Client: The target is a PTS EIIB type-3 domain-containing protein from Entomoplasmatales. Its site puts a loop rich in serine and glycine beside aromatic, aliphatic and charged side chains. How does a minibinder satisfy the polar groups while covering the greasy ones?

Target sequence: MKEIKGLILCSGGYSSSIISNRLNELGEEYNLKFEEGGYGNDNISALGDKYDLILFAPHLSMYFDEYEDVLLEKNVPLIQIESREYVSSNVEILFNRILEVLSL

Starting binder: SDEAEFKELGYIAMADLLKVAQGKMSLEDFKPTLSMILGAMPKGALSEEKKEALKNGKTVKELLDLFEKFFGVDEMAREIREKIEKALNN

Predicted starting complex, target first:
């Protein structure tokens, strides 16, 4: 089964590790793995070459359109994590959105 | 750290306020989300009086001024603030 690699982008320091750990537990049956990264550390195009899916922490929403334009050319989906999903750590709704986007 | 967590939650609230300024979310819908974000803050990071002032904000401009006062000004906060101000002027 081919591994599907996701990246969660954040500004660092908040509960992204809790969210990524929970998403990795849910993704195990789909061979779907999530890593964390800092916003601005890497080139958008390089991220699109390395990952099958990218997720934005809520406070990155103002950069969404710019990243989506670049990632669309590479057929890499960009998912905006909503504030209520992130703050509550309610990953089940987010995970269902991820499955829909990936057609799993 | 508590400091990094406090700053990130402030950015999240300001990013949602930008949605209000852009007409993508109503102020009425923003308020429950704001309350959730404030409730997630590390203990003692923001006084209850300041949390109440934010919850009682009546306009985007008032809320933006309170955020600047309570969370300070760094590069990311400034960038979000500038986008909010631009949205209010359009």
């Amino acid at each position: 089964m081919k591994e599907i690699k996701g990246l969660i982008l954040c500004s660092g320091g908040y509960s992204s590790s809790i969210i990524s750990n929970r998403l990795n537990e849910l993704g195990e049956e789909y061979n779907l793995k999530f890593e964390e990264g800092g916003y601005g550390n890497d080139n958008i195009s390089a991220l699109g070459d390395k990952y099958d899916l990218i997720l934005f922490a809520p406070h990155l929403s103002m950069y969404f359109d710019e990243y989506e334009d670049v990632l669309l050319e590479k057929n890499v989906p960009l998912i905006q994590i909503e504030s209520r999903e992130y703050v509550s750590s309610n990953v089940e709704i987010l995970f269902n959105r991820i499955l829909e986007v990936l057609s799993l | 750290s508590d400091e990094a967590e406090f700053k990130e939650l402030g950015y999240i609230a300001m990013a949602d306020l930008l949605k209000v300024a852009q007409g993508k979310m109503s102020l009425e819908d923003f308020k429950p989300t704001l309350s959730m974000i404030l409730g997630a803050m590390p203990k003692g990071a923001l006084s209850e009086e300041k949390k109440e002032a934010l919850k009682n904000g009546k306009t985007v401009k008032e809320l933006l001024d309170l955020f600047e006062k309570f969370f300070g000004v760094d590069e990311m906060a400034r960038e979000i603030r500038e986008k909010i101000e631009k949205a209010l002027n359009n």

Consultant: Take it variant by variant, comparing each with the template, the best design so far. Every structure and binding effect here is computed rather than measured.

Client: Binder E8, in helix 1, lies against target Y14 and H59 and hydrogen-bonds to Y86 and the Y14 backbone. Binder K83, in helix 5, touches target M62. How does E8H/K83M affect the favourability of binding?

Consultant: It is predicted to fall sharply. No reliable pose emerges, so there are no new contacts to interpret. Losing the glutamate's hydrogen bonds is a plausible cause, though K83M may contribute.

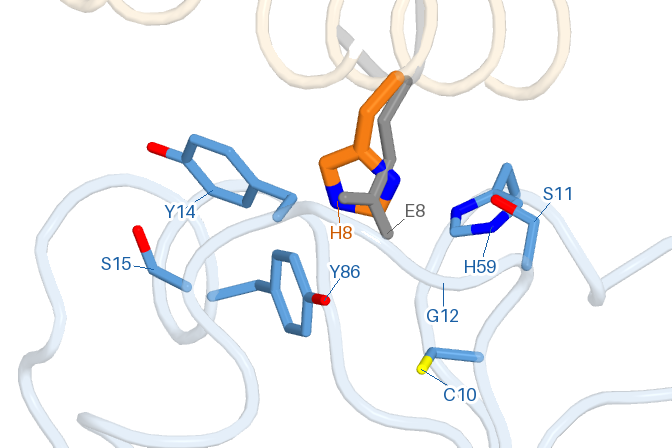
E8H laid onto the template's pose near target Y14, H59 and Y86, with the old side chain gray, the new one orange and target residues blue. Throughout, dashed lines are the polar contacts of just the one model drawn; the discussion ignores those that don't recur across predictions.

Client: Binder K7 and K50 have no stable target contact, while K83 meets target M62. Might K7R/K50Q/K83R bind more poorly?

Consultant: No, it is predicted to bind better, and becomes the template. R83 still rests on target M62, and the other two remain unengaged. The contacts don't explain the gain.

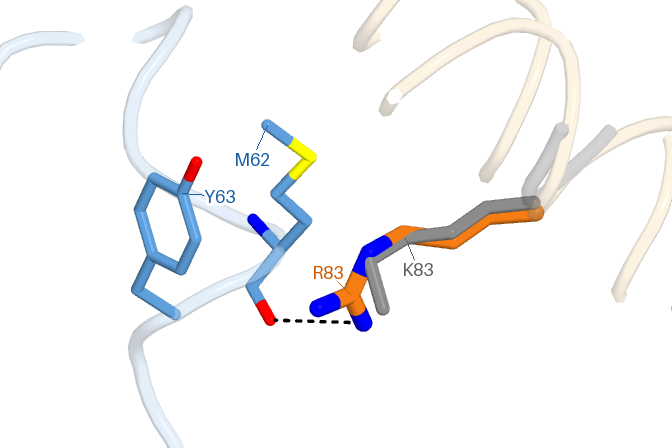
K83R beside target M62 and Y63.

Client: In helix 1, E5 leans on target Y14 and L9 grazes target V87. Would E5K/L9V make binding worse or better?

Consultant: Worse, by prediction. K5 retains target Y14, V9 makes no lasting contact, and binder E8 trades target H59 and Y86 for S15. Either the charge reversal or the shorter side chain might shift the helix.

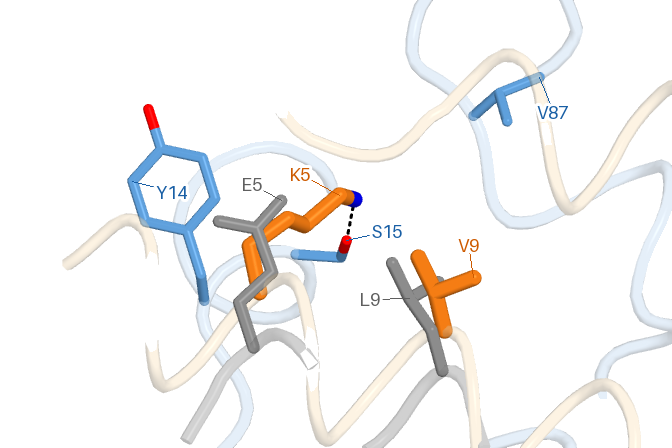
E5K/L9V with target Y14, S15 and V87.

Client: Binder E8 contacts target H59 and Y86, binder A15 also meets H59, and binder R83 touches target M62. What does E8I/A15V/R83Y do to affinity?

Consultant: Predicted affinity drops steeply. I8 lies against target C10 and Y14, V15 reaches target H59 and M62, and Y83 keeps M62. Isoleucine cannot make glutamate's hydrogen bond to target Y86, which may explain part of the loss.

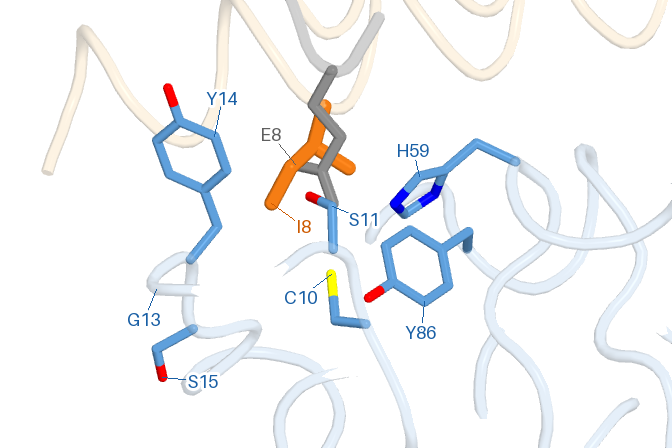
E8I among target C10, Y14, H59 and Y86.

Client: In helix 2, P32 brushes target R84 and T33 hydrogen-bonds to it. Should we expect poorer binding from P32D/T33I?

Consultant: No, modelled binding improves, and both mutations join the template. I33 packs against target R84, while D32 only skims it but may complement its charge. Binder E5 also gains hydrogen bonds to the target's Y14 and S15 backbone and S15 side chain. Either mutation could be responsible.

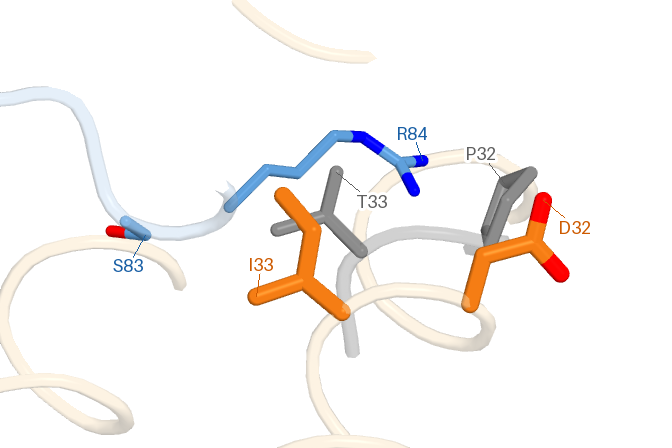
P32D/T33I beside target S83 and R84.

Client: Binder A15 and M76, from helices 1 and 5, both touch target H59. Hypothetically, is A15S/M76P worse or better?

Consultant: Worse, in the model. Binder S15 keeps that contact, but P76 loses it, and E5's hydrogen bonds disappear. Proline may distort helix 5, although its effect isn't isolated.

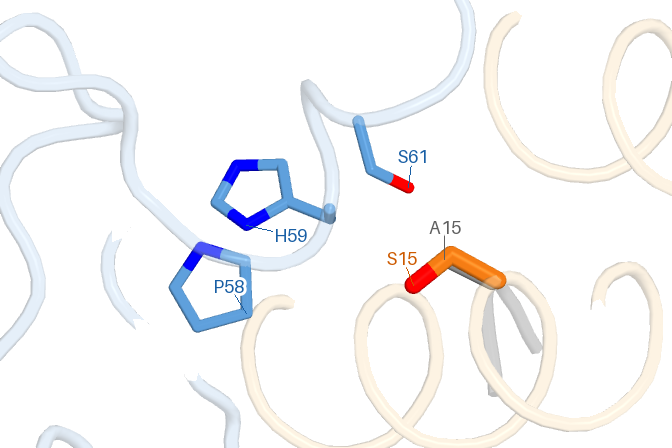
A15S near target P58, H59 and S61.

Client: In helix 1, A4 lightly touches target G12 and G13, and K19 just reaches target S61 and E82. How does binding respond to A4V/K19F?

Consultant: Its computed favourability goes down. V4 only grazes the target loop, F19 settles against target S61, and binder Y11 loses target S11. Removing a positive charge near target E82 might cost something, as might added bulk beside the loop.

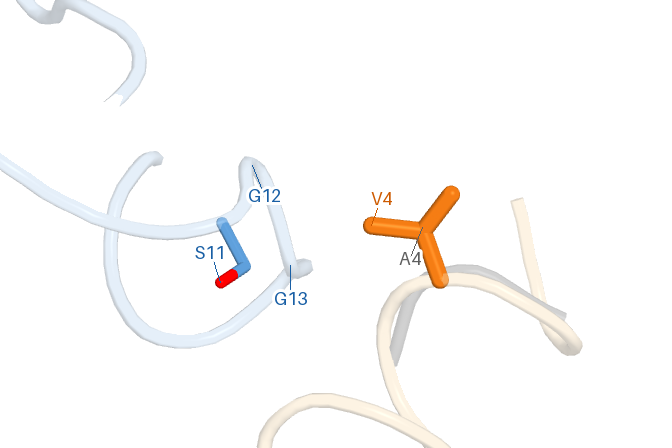
A4V beside target S11, G12 and G13.

Client: Binder I37, in helix 2, skims target V87, and binder M76 rests on target H59. Might I37K/M76L bind more poorly?

Consultant: Yes, much poorer binding is expected. K37 hydrogen-bonds to the target's S83 backbone, but L76 makes only glancing contacts and E5 loses its hydrogen bonds. Branched leucine may lack methionine's reach, and lysine may be costly to desolvate beside a valine.

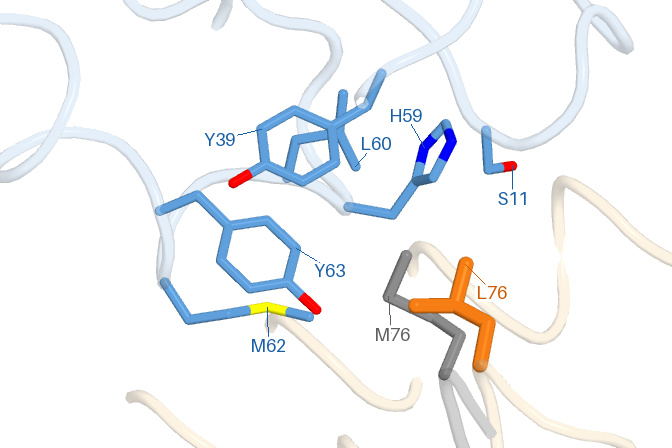
M76L among target Y39, H59, M62 and Y63.

Client: Binder E5 lies against target G13 and Y14 and hydrogen-bonds to Y14 and S15, while binder R83 covers target M62. Would E5I/R83E hurt or help?

Consultant: It is predicted to hurt greatly. I5 keeps only packing against target Y14, and E83 scarcely reaches M62. Binder K19 gains a salt bridge to target E82, apparently too little to offset the lost hydrogen bonds and packing.

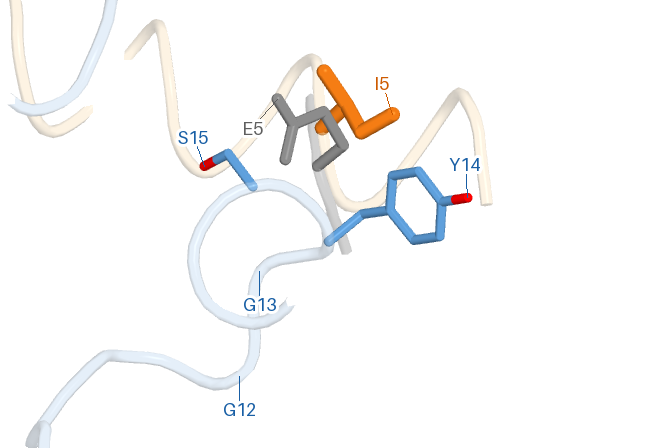
E5I beside target G13, Y14 and S15.

Client: Further along the helix from E5, Y11 contacts target S11 and H59, and D16 hydrogen-bonds to target S83. How does E5M/Y11H/D16N affect affinity?

Consultant: Computed affinity goes down. M5 retains only target Y14, H11 only target H59, and N16 preserves its hydrogen bond. Binder E8 picks up bonds to target S15, perhaps partly replacing those of E5.

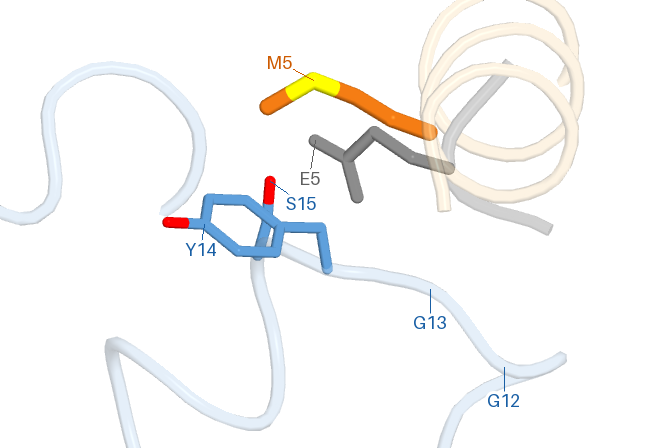
E5M near target G13, Y14 and S15.

Client: Binder I12 nestles against target P58, H59 and Y86, and binder E5 holds target Y14 and S15. Might E5K/I12Y weaken binding?

Consultant: Yes, far weaker binding is expected. K5 touches target Y14 without hydrogen bonds. Y12 keeps isoleucine's partners, but binder E8 loses target H59 and Y86. Crowding by the ring is possible, yet E8 also loses them in E5K/L9V, which points toward the shared lysine.

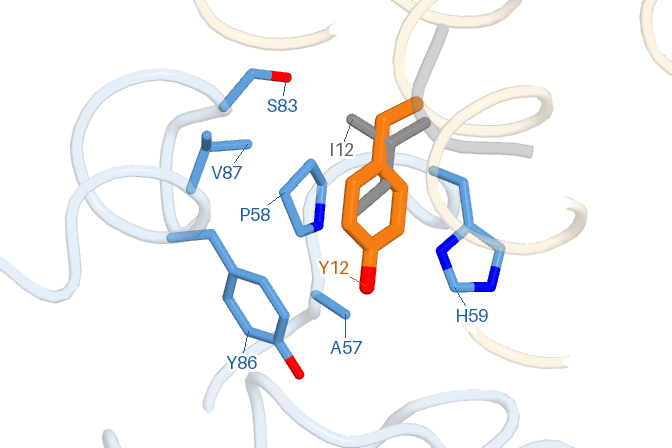
I12Y against target P58, H59 and Y86.

Client: The binder's terminal S1 brushes target Y14, and its A15 sits on target H59. Would S1T/A15I be worse or better?

Consultant: Worse, according to the prediction. T1 has no stable contact, I15 adds target M62, and E5's hydrogen bonds vanish. Valine at binder position 15 also reaches M62 in a losing variant, so branched bulk here may displace the helix.

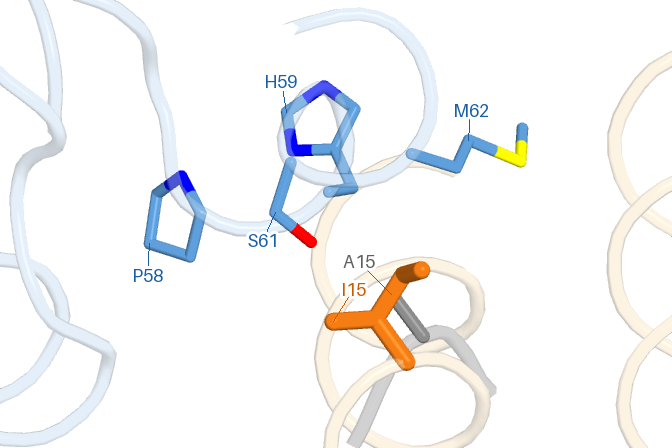
A15I with target H59, S61 and M62.

Client: Binder D2 grazes target Y14, and M36, in helix 2, lies along target R84. What happens to the favourability of binding with D2E/M36F?

Consultant: It falls a long way in the model. E2 makes no persistent contact, and F36 adds target V87, while E5 again loses its hydrogen bonds. The rigid ring may alter how the binder sits.

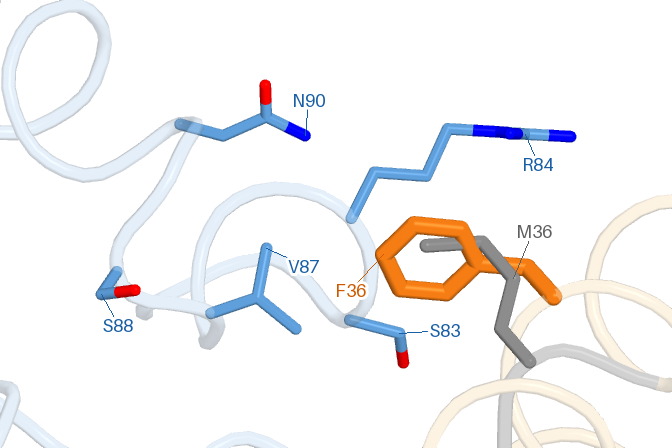
M36F, from D2E/M36F, near target R84 and V87.

Client: Suppose M36, on target R84, changes together with F67, which lies in helix 4 without a steady target partner. Might M36F/F67L bind more poorly?

Consultant: Yes, a large loss is predicted. F36 again touches target R84 and V87, L67 stays unengaged, and E5's bonds are lost. Two similar results implicate the shared phenylalanine, though it never appears alone.

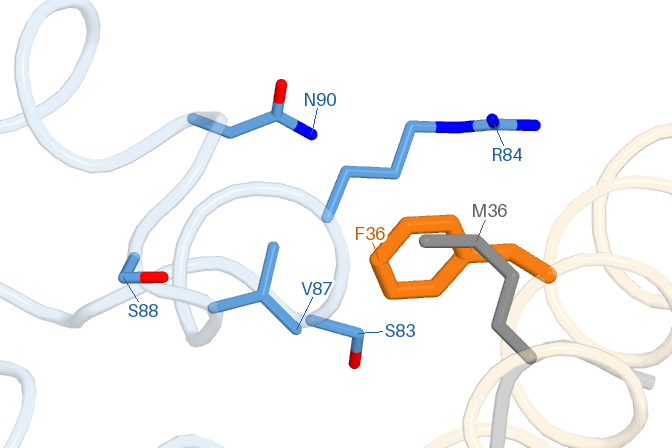
M36F, from M36F/F67L, near target R84 and V87.

Client: Binder D2 skims target Y14, E5 bonds to target Y14 and S15, and D16 bonds to target S83. Would D2M/E5N/D16N make the binder worse or better?

Consultant: Much worse, as computed. M2 disengages, N5 merely touches target Y14, N16 keeps its bond, and binder M76 loses target H59. Asparagine may be too short to replace E5, and removing three negative charges could also matter.

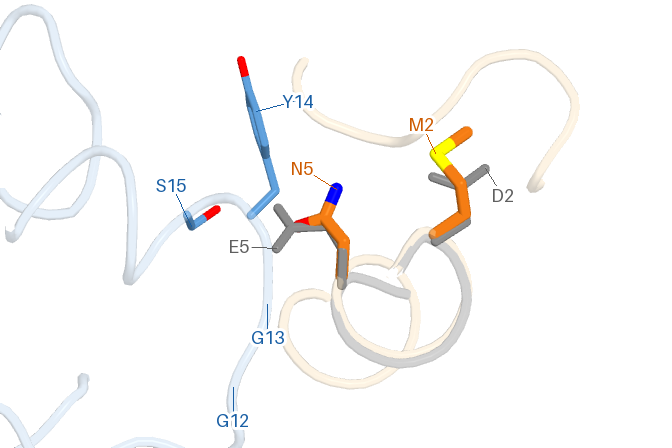
D2M and E5N beside target G13, Y14 and S15.

Client: Binder S1 just reaches target Y14, and binder Y11 spans target S11 and H59. How does S1I/Y11S affect binding strength?

Consultant: Predicted strength goes down greatly. I1 finds no steady partner, the new serine keeps only target H59, and E5's hydrogen bonds go. The tyrosine may brace helix 1 against the target loop in a way a small residue cannot.

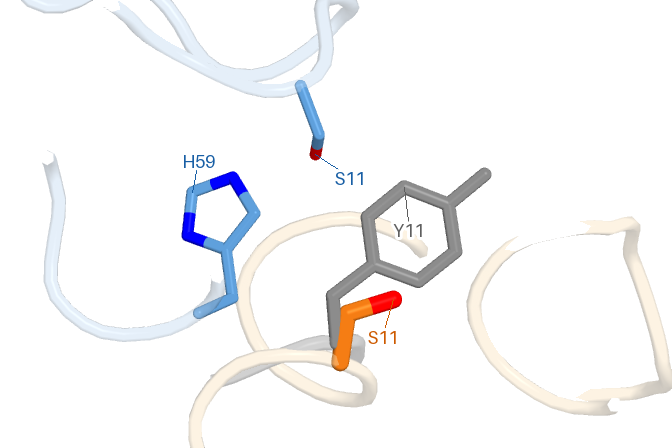
Y11S with target S11 and H59.

Client: Binder A15 touches target H59, while R81, in helix 5, has no lasting target contact. Might A15S/R81K bind more poorly?

Consultant: No, better binding is expected, and it becomes the template. Binder S15 keeps target H59 and adds a hydrogen bond to target S61, while K81 remains unengaged. The small hydroxyl plausibly helps, although R81K may contribute. This also suggests that proline is the trouble in A15S/M76P, where that bond is absent.

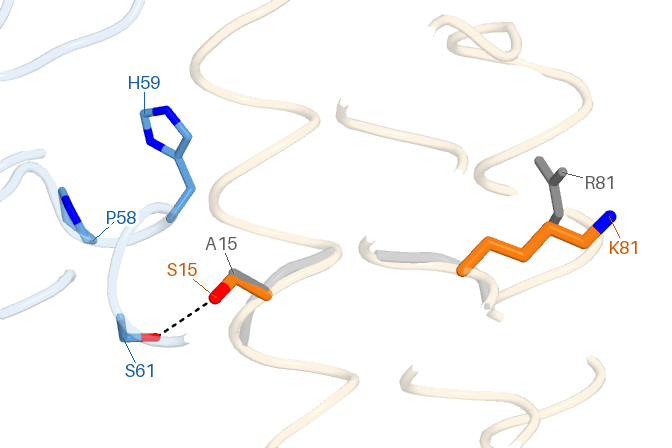
A15S/R81K with target P58, H59 and S61.

Client: Which design is best overall?

Consultant: That one, carrying K7R/A15S/P32D/T33I/K50Q/R81K/K83R. It is predicted to bind far better than the starting design, and its interface is modelled with confidence.

Final binder: SDEAEFRELGYIAMSDLLKVAQGKMSLEDFKDILSMILGAMPKGALSEEQKEALKNGKTVKELLDLFEKFFGVDEMAREIKERIEKALNN

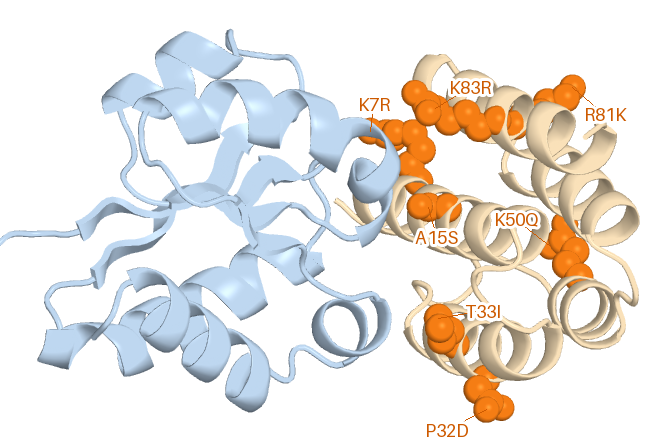
The whole final complex, with the target pale blue, the binder pale orange and side chains that differ from the start as orange spheres.

Client: So what does this target want from a binder?

Consultant: The predictions favor a helix 1 that presents hydrogen-bond acceptors: glutamate at 5 for target Y14 and S15, and glutamate at 8 for target Y86 and the S11 backbone. Binder D2 and D16 add bonds to target Y14 and S83, respectively. Around target H59, they favor tyrosine at 11, isoleucine at 12, flexible methionine at 76 and a small serine at 15 that can bond to target S61.

On the flanks, binder I33 and M36 give target R84 a nonpolar surface. Binder E79, I80 and R83 cover target M62, with E79 also bonding to target Y63, though positions 79 and 80 are never varied.

Because the mutations come in groups, individual warnings are inferences. The predictions argue against replacing either glutamate at 5 or 8, shrinking 11, or placing branched bulk at 15, phenylalanine at 36, or proline or leucine at 76. They favor preserving the hydrogen bonds of helix 1 over gaining extra packing or a salt bridge elsewhere.